Researcher: The target is an SLT domain-containing transglycosylase from Candidatus Wolfebacteria. Its site combines a proline-rich loop with helices where greasy side chains lie among charged ones. How does a small binder cover the nonpolar parts without stranding the charges?

The target is: MKHYNKKALVALIGMIMTTLLSNTMTAIAQYEIPKPGGSVQLRPLTAQEDAKVYLIQQVGVKEYKQWNRVISAESEWKQEAINRKTGDYCLAQINEESWDAVAQRLDLDYKNDYKDCLELAIIIQEEIGWSAWNSSKHRWGR

The starting 78-residue minibinder is: EDEIQELAEEIFEEFMEANENPDEAIAAASEFARGLMFGNGQYFPKIDIDEFDLDDEDLEVLYLLLLLFARQAKEAQE

Modelled complex:
């Protein structure tokens, strides 16, 4: 297991995460943040947390908010969601008849892998826009 | 510029600076993030989250960004 100096790790993250607009940090640096008591262990992300974090990474905060509303309406963030009457699968309720050939060409296992479901959904949105989801699920009370 | 992005960065950096052990700092930031969303974490008073008057959608984004930063920091330790 590799060790990094804490100062080097903080500097690296600071260079990546802080942008040209980090001037407000000077004022906040005057305040002391209490150290957490006791030992705290990093808990693994749940599948839903990991899916949402992945989506933010891929599309950014503004697009994530739109996706969150769509995915909540389509599947309630359940990767296992299936509408057998229409053949819609996974987080984004992707229609198999319409998109399975594209998924196969791109080697995306959208039915079983939530990141592949999201990746295919993003591709669909780029190809035909949000209308892909107006026609499939909005009538279901969501 | 996204104000929630900047806030998340600022909070995460404060945790990393406040803890001498990077693994503990990362875990603490992650637990703080979950406390924001689920109401059972501990708050650090240096940044008053209530002052920002965040709606539920913004609170979720803040929480997810902190989880993302914790994962990235953990990966950077390799």
């Amino acid at each position: 297991m590799k060790h990094y100096n804490k100062k080097a790790l903080v500097a690296l993250i600071g260079m990546i995460m802080t942008t040209l607009l980090s001037n407000t940090m000077t004022a906040i640096a005057q305040y002391e943040i209490p150290k957490p008591g006791g030992s705290v262990q990093l808990r693994p992300l749940t599948a839903q947390e990991d899916a949402k974090v992945y989506l933010i990474q891929q599309v950014g905060v503004k697009e994530y908010k739109q996706w969150n509303r769509v995915i909540s309406a389509e599947s309630e963030w359940k990767q296992e969601a299936i509408n057998r009457k229409t053949g819609d699968y996974c987080l984004a309720q992707i229609n198999e008849e319409s998109w399975d050939a594209v998924a196969q060409r791109l080697d995306l296992d959208y039915k079983n892998d939530y990141k592949d479901c999201l990746e295919l959904a993003i591709i669909i949105q780029e190809e035909i826009g949000w209308s892909a989801w107006n026609s499939s699920k909005h009538r279901w009370g969501r | 510029e996204d104000e929630i992005q900047e806030l998340a960065e600022e909070i995460f950096e404060e945790f990393m600076e406040a803890n001498e052990n990077p693994d503990e700092a990362i875990a603490a930031a992650s637990e703080f993030a979950r406390g924001l969303m689920f109401g059972n974490g501990q708050y650090f008073p240096k940044i008053d989250i209530d002052e920002f008057d965040l709606d539920d959608e913004d609170l979720e984004v803040l929480y997810l960004l902190l989880l993302l930063f914790a994962r990235q920091a953990k990966e950077a330790q390799e």

Modeller: It lays its first two helices along that loop and its third across the helices. All structures and outcomes here come from computation, not experiment.

Researcher: How does N19Y affect recognition of the target?

Modeller: Predicted recognition improves, so we keep it. In the loop after helix 1, the binder's N19 rests on the target's P36. Tyrosine retains that contact and adds a hydrogen bond to the P34 backbone, and aromatic rings generally suit proline. The binder also shifts, bringing helix 1 against the target's K6, I13 and M17, so the gain may not be wholly local.

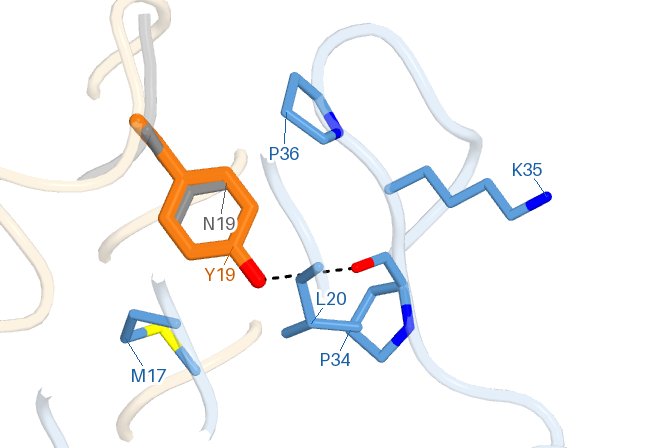
N19Y near the target's P34, K35 and P36, with the old side chain gray, the new one orange and target residues blue. Here and below, any dashes link polar atoms that lie close in one sampled model; the text follows the consensus of the predictions, so the two can differ.

Researcher: Should I worry about F15T+F52Q?

Modeller: Yes, binding is predicted to worsen. F15 in helix 1 leaves the target's M17, and threonine only grazes I33. The loop residue F52 lies against the target's N5, A8, L9 and L12, while glutamine finds no lasting partner. Both swaps remove nonpolar surface, and either could be responsible.

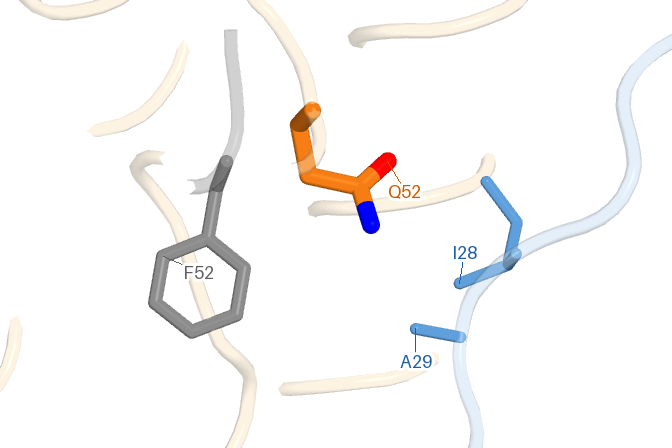
F52Q with the target's I28 and A29.

Researcher: Does E60T leave affinity intact?

Modeller: No, predicted affinity drops sharply. E60 in helix 3 forms a salt bridge with the target's K52 and hydrogen bonds with Y64 and N68. Threonine loses them all, probably because it is short and uncharged.

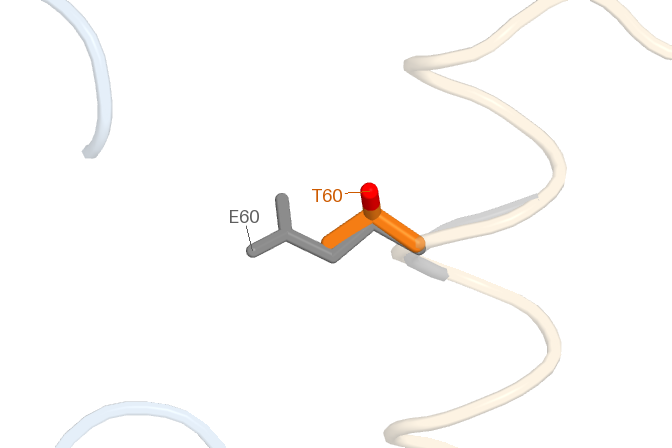
E60T, with no target residue close enough to draw.

Researcher: Does R34Q+L64F bind better than the best design so far?

Modeller: No, modelled binding declines steeply. R34 in helix 2 pairs with the target's E49 and hydrogen bonds to the P44 backbone, despite the like-charged R43 nearby. Glutamine gives up both links for a hydrogen bond to R43. In helix 3, L64 nestles among the target's K52, V53, I56 and Y64, and phenylalanine exchanges Y64 for E49. This step cannot separate the two effects.

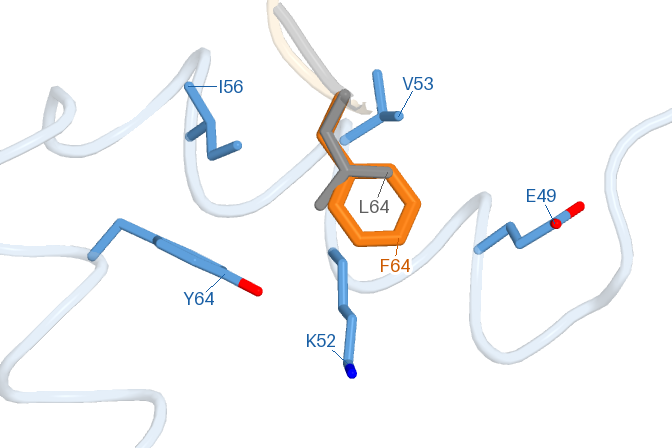
L64F among the target's E49, K52, V53, I56 and Y64.

Researcher: What does Q72K do to recognition?

Modeller: It looks essentially the same in the prediction, and Q72 stays. Either side chain at this helix 3 position only brushes the target's Q57, so the added charge seems to have little to act on.

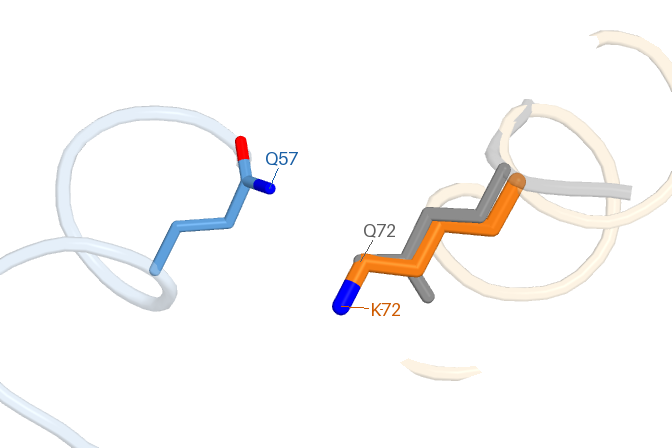
Q72K beside the target's Q57.

Researcher: Might E60Y wreck binding?

Modeller: It is predicted to weaken it. Tyrosine touches the target's K52 and hydrogen bonds to it, but the salt bridge and the bonds to Y64 and N68 disappear. Together with threonine's result, this suggests that reaching K52 is not enough and the carboxylate itself matters.

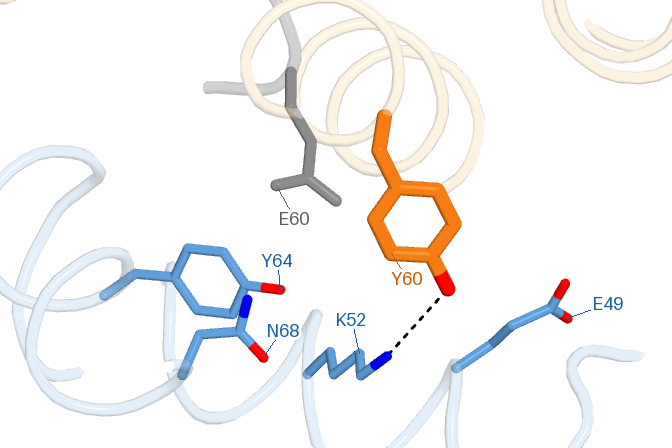
E60Y with the target's E49, K52, Y64 and N68.

Researcher: Does affinity survive F52M+L67I?

Modeller: No, computed affinity falls. Methionine, like glutamine, fails to hold the target contacts of the F52 ring. In helix 3, L67I keeps the target's L45 but trades E49 for V53. The ring may be useful, though neither F52 swap comes alone.

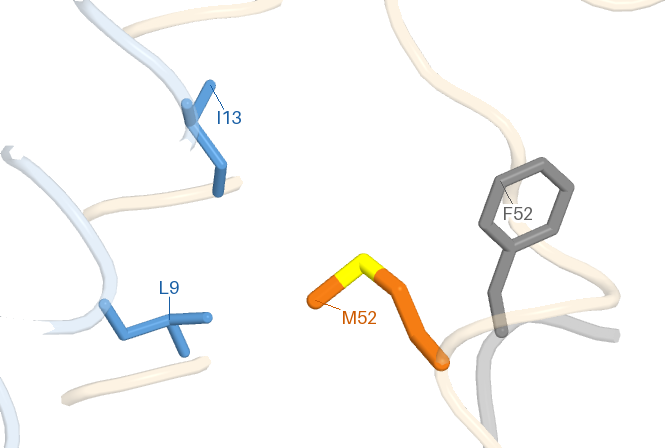
F52M with the target's L9 and I13.

Researcher: Is E57A an improvement on the best design so far?

Modeller: No, predicted binding is on a par, so E57 remains. This helix 3 glutamate forms a salt bridge with the target's R69, whereas alanine rests against K65. The bridge seems dispensable, perhaps because water competes for it or the new contact compensates.

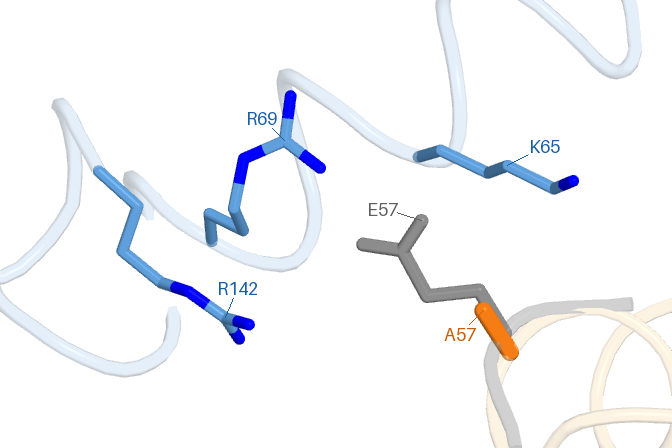
E57A near the target's K65, R69 and R142.

Researcher: How does recognition respond to F15G?

Modeller: It suffers badly in the model. The contact with the target's M17 vanishes, and the binder shifts, losing other helix 1 contacts too. Glycine removes the ring and also tends to destabilise helices, and both may contribute.

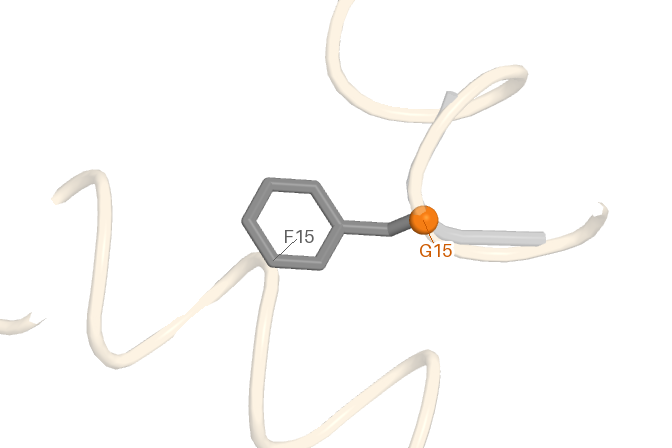
F15G, with no target residue near enough to show.

Researcher: Is L64F alone a cause for concern?

Modeller: Yes, binding is predicted to be far worse. The ring again touches the target's K52, V53 and I56 and exchanges Y64 for E49. It probably fits poorly in a space that suits leucine. This swap could account for the earlier paired loss, leaving the effect of R34Q unknown.

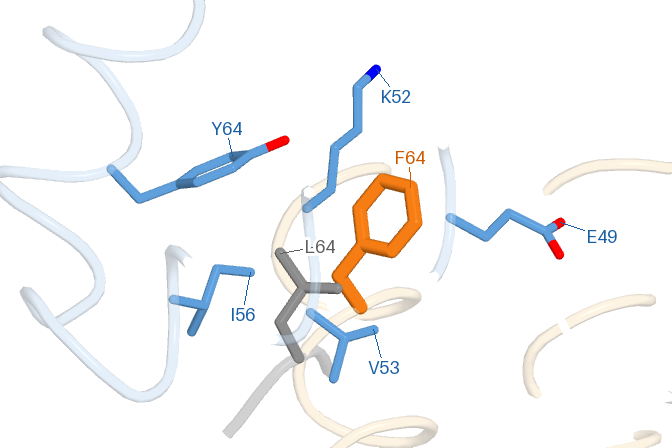
L64F alone, surrounded by the target's E49, K52, V53, I56 and Y64.

Researcher: Is affinity preserved with I11M+F32Y?

Modeller: No, it is expected to drop. I11 in helix 1 and F32 in helix 2 both lean on the target's I13, and neither replacement keeps a stable contact. A more flexible chain or an added hydroxyl could each disturb this greasy cluster.

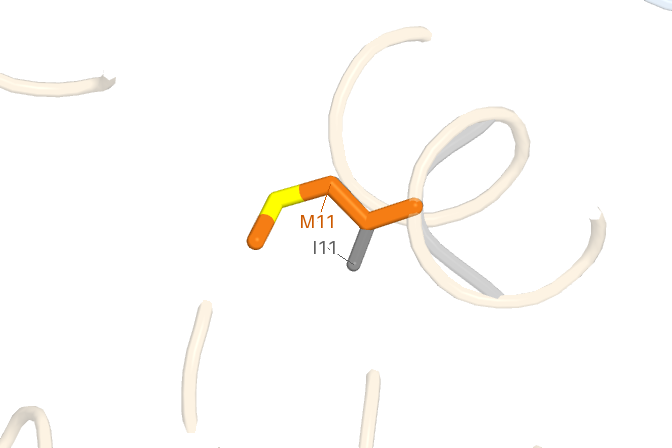
I11M, with no target residue within drawing distance.

Researcher: Does F44P+R71H improve on the best design so far?

Modeller: Yes, predicted binding improves, and both swaps are carried forward. The binder's loop residue F44 lies on the target's P34, while proline only skims I33 and P34. In helix 3, R71 touches the target's L45, pairs with D50 and hydrogen bonds to Q57, but sits near the positive K115. Histidine instead settles against the target's L42, P44 and L45 and hydrogen bonds to the R43 backbone.

That fit and reduced repulsion could explain the gain, as could a stiffer binder loop, but neither swap is isolated. The binder also moves off the target's K6, I13 and M17, so those contacts appear not to be essential.

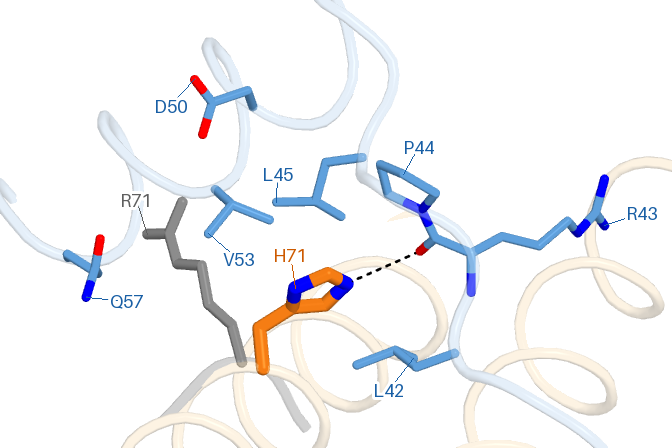
R71H with the target's L42, R43, P44, L45 and D50.

Researcher: What happens to recognition with E31D+K74Q?

Modeller: Predicted recognition suffers. E31 in helix 2 forms a salt bridge with the target's R43, which aspartate, one carbon shorter, loses. Position 74 in helix 3 touches the target's L42 with either side chain. The lost bridge is the likelier cause, though K74Q also removes a charge.

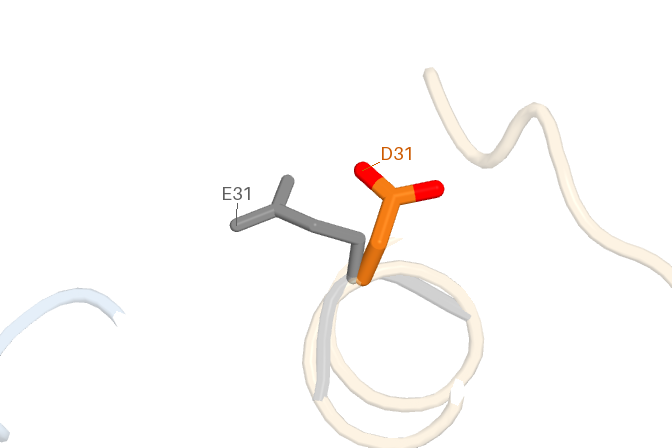
E31D, with no target residue close enough to appear.

Researcher: Should Q5E+Y43G worry me?

Modeller: Yes, modelled binding weakens. In helix 1, Q5E turns a glancing touch on the target's V61 into a fuller contact. The binder's loop residue Y43 rests on the target's P36, and glycine leaves nothing there. Losing the ring or loosening the loop may hurt, but so might the new charge beside valine.

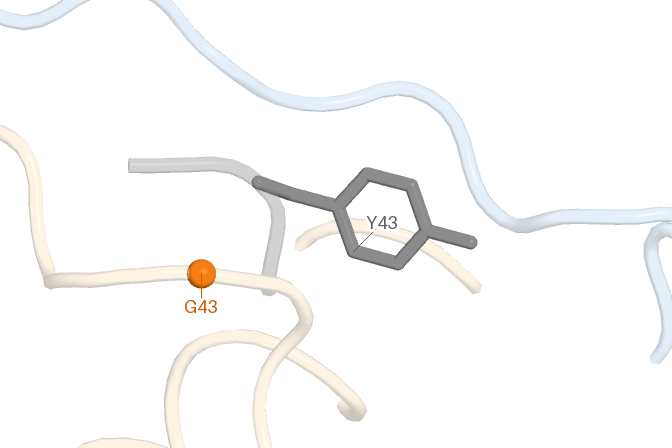
Y43G, with no target residue in drawing range.

Researcher: Does L64N+L68M leave affinity intact?

Modeller: No, predicted affinity drops. Asparagine keeps only the target's K52, abandoning V53, I56 and Y64. One turn along helix 3, methionine retains L68's contacts with the target's V53 and Q57 and adds I56. I suspect the small, polar asparagine, which would mean position 64 needs both the right size and a nonpolar surface.

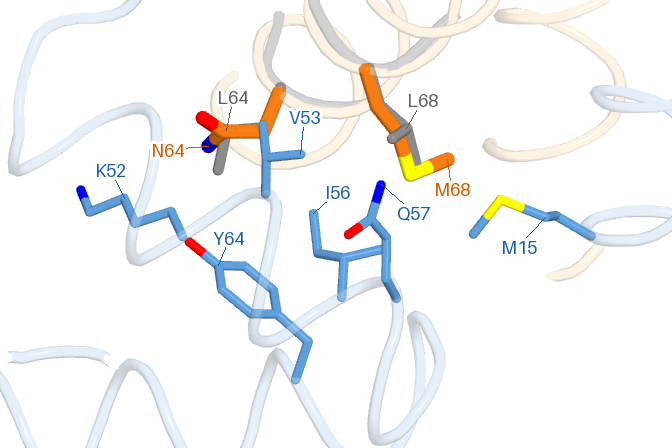
L64N+L68M with the target's K52, V53, I56, Q57 and Y64.

Researcher: Does L68G bind better than the best design so far?

Modeller: No, computed binding is about level, and L68 stays. Glycine hardly reaches the target's V53 and Q57, but the binder shifts and gains contacts elsewhere, including a salt bridge from its E24 to the target's K35. These may offset the loss, though the contacts don't settle it.

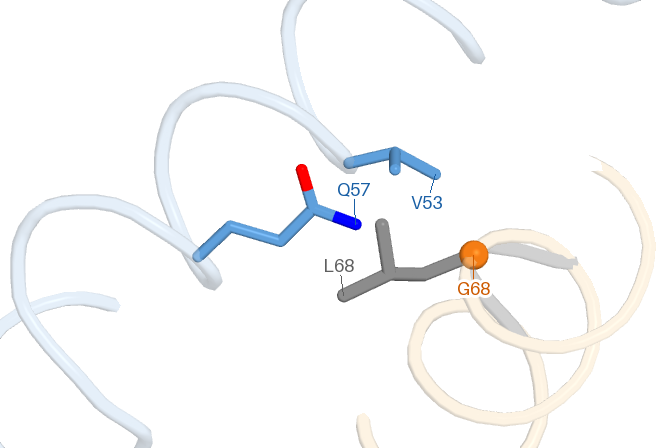
L68G near the target's V53 and Q57.

Researcher: Which design is best overall?

Modeller: The one carrying N19Y+F44P+R71H. It is predicted to bind far better than the starting design, with a confidently modelled interface.

Its sequence is: EDEIQELAEEIFEEFMEAYENPDEAIAAASEFARGLMFGNGQYPPKIDIDEFDLDDEDLEVLYLLLLLFAHQAKEAQE

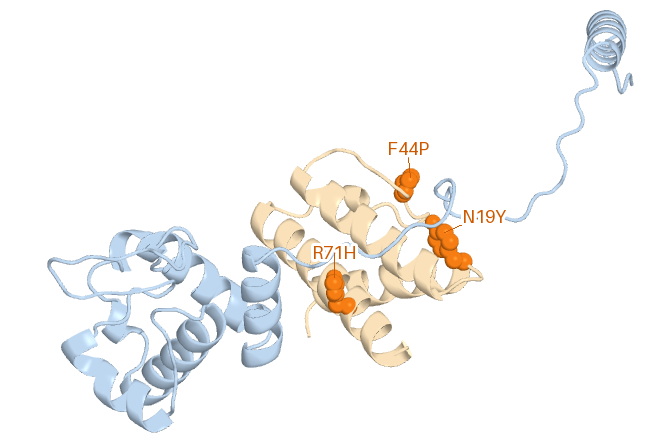
The final complex, with the target pale blue, the binder pale orange and side chains that differ from the start as orange spheres.

Researcher: So what does this target want from a binder?

Modeller: Against the target's helices, the predictions favor glutamate at binder position 60, linking K52, Y64 and N68, and leucine at 64, against V53 and I56. Along the target's loop they favor tyrosine at 19, on P36 and the P34 backbone, and phenylalanine at 15, which ends up on I33.

Paired swaps give more tentative support to histidine at binder position 71 with proline at 44, tyrosine at 43, and a glutamate at 31 long enough to reach the target's R43. Positions 57, 68 and 72 each tolerate the one swap tried. The predictions argue against neutral replacements at 60, glycine at 15, and a bulky ring, or probably a small polar side chain, at 64.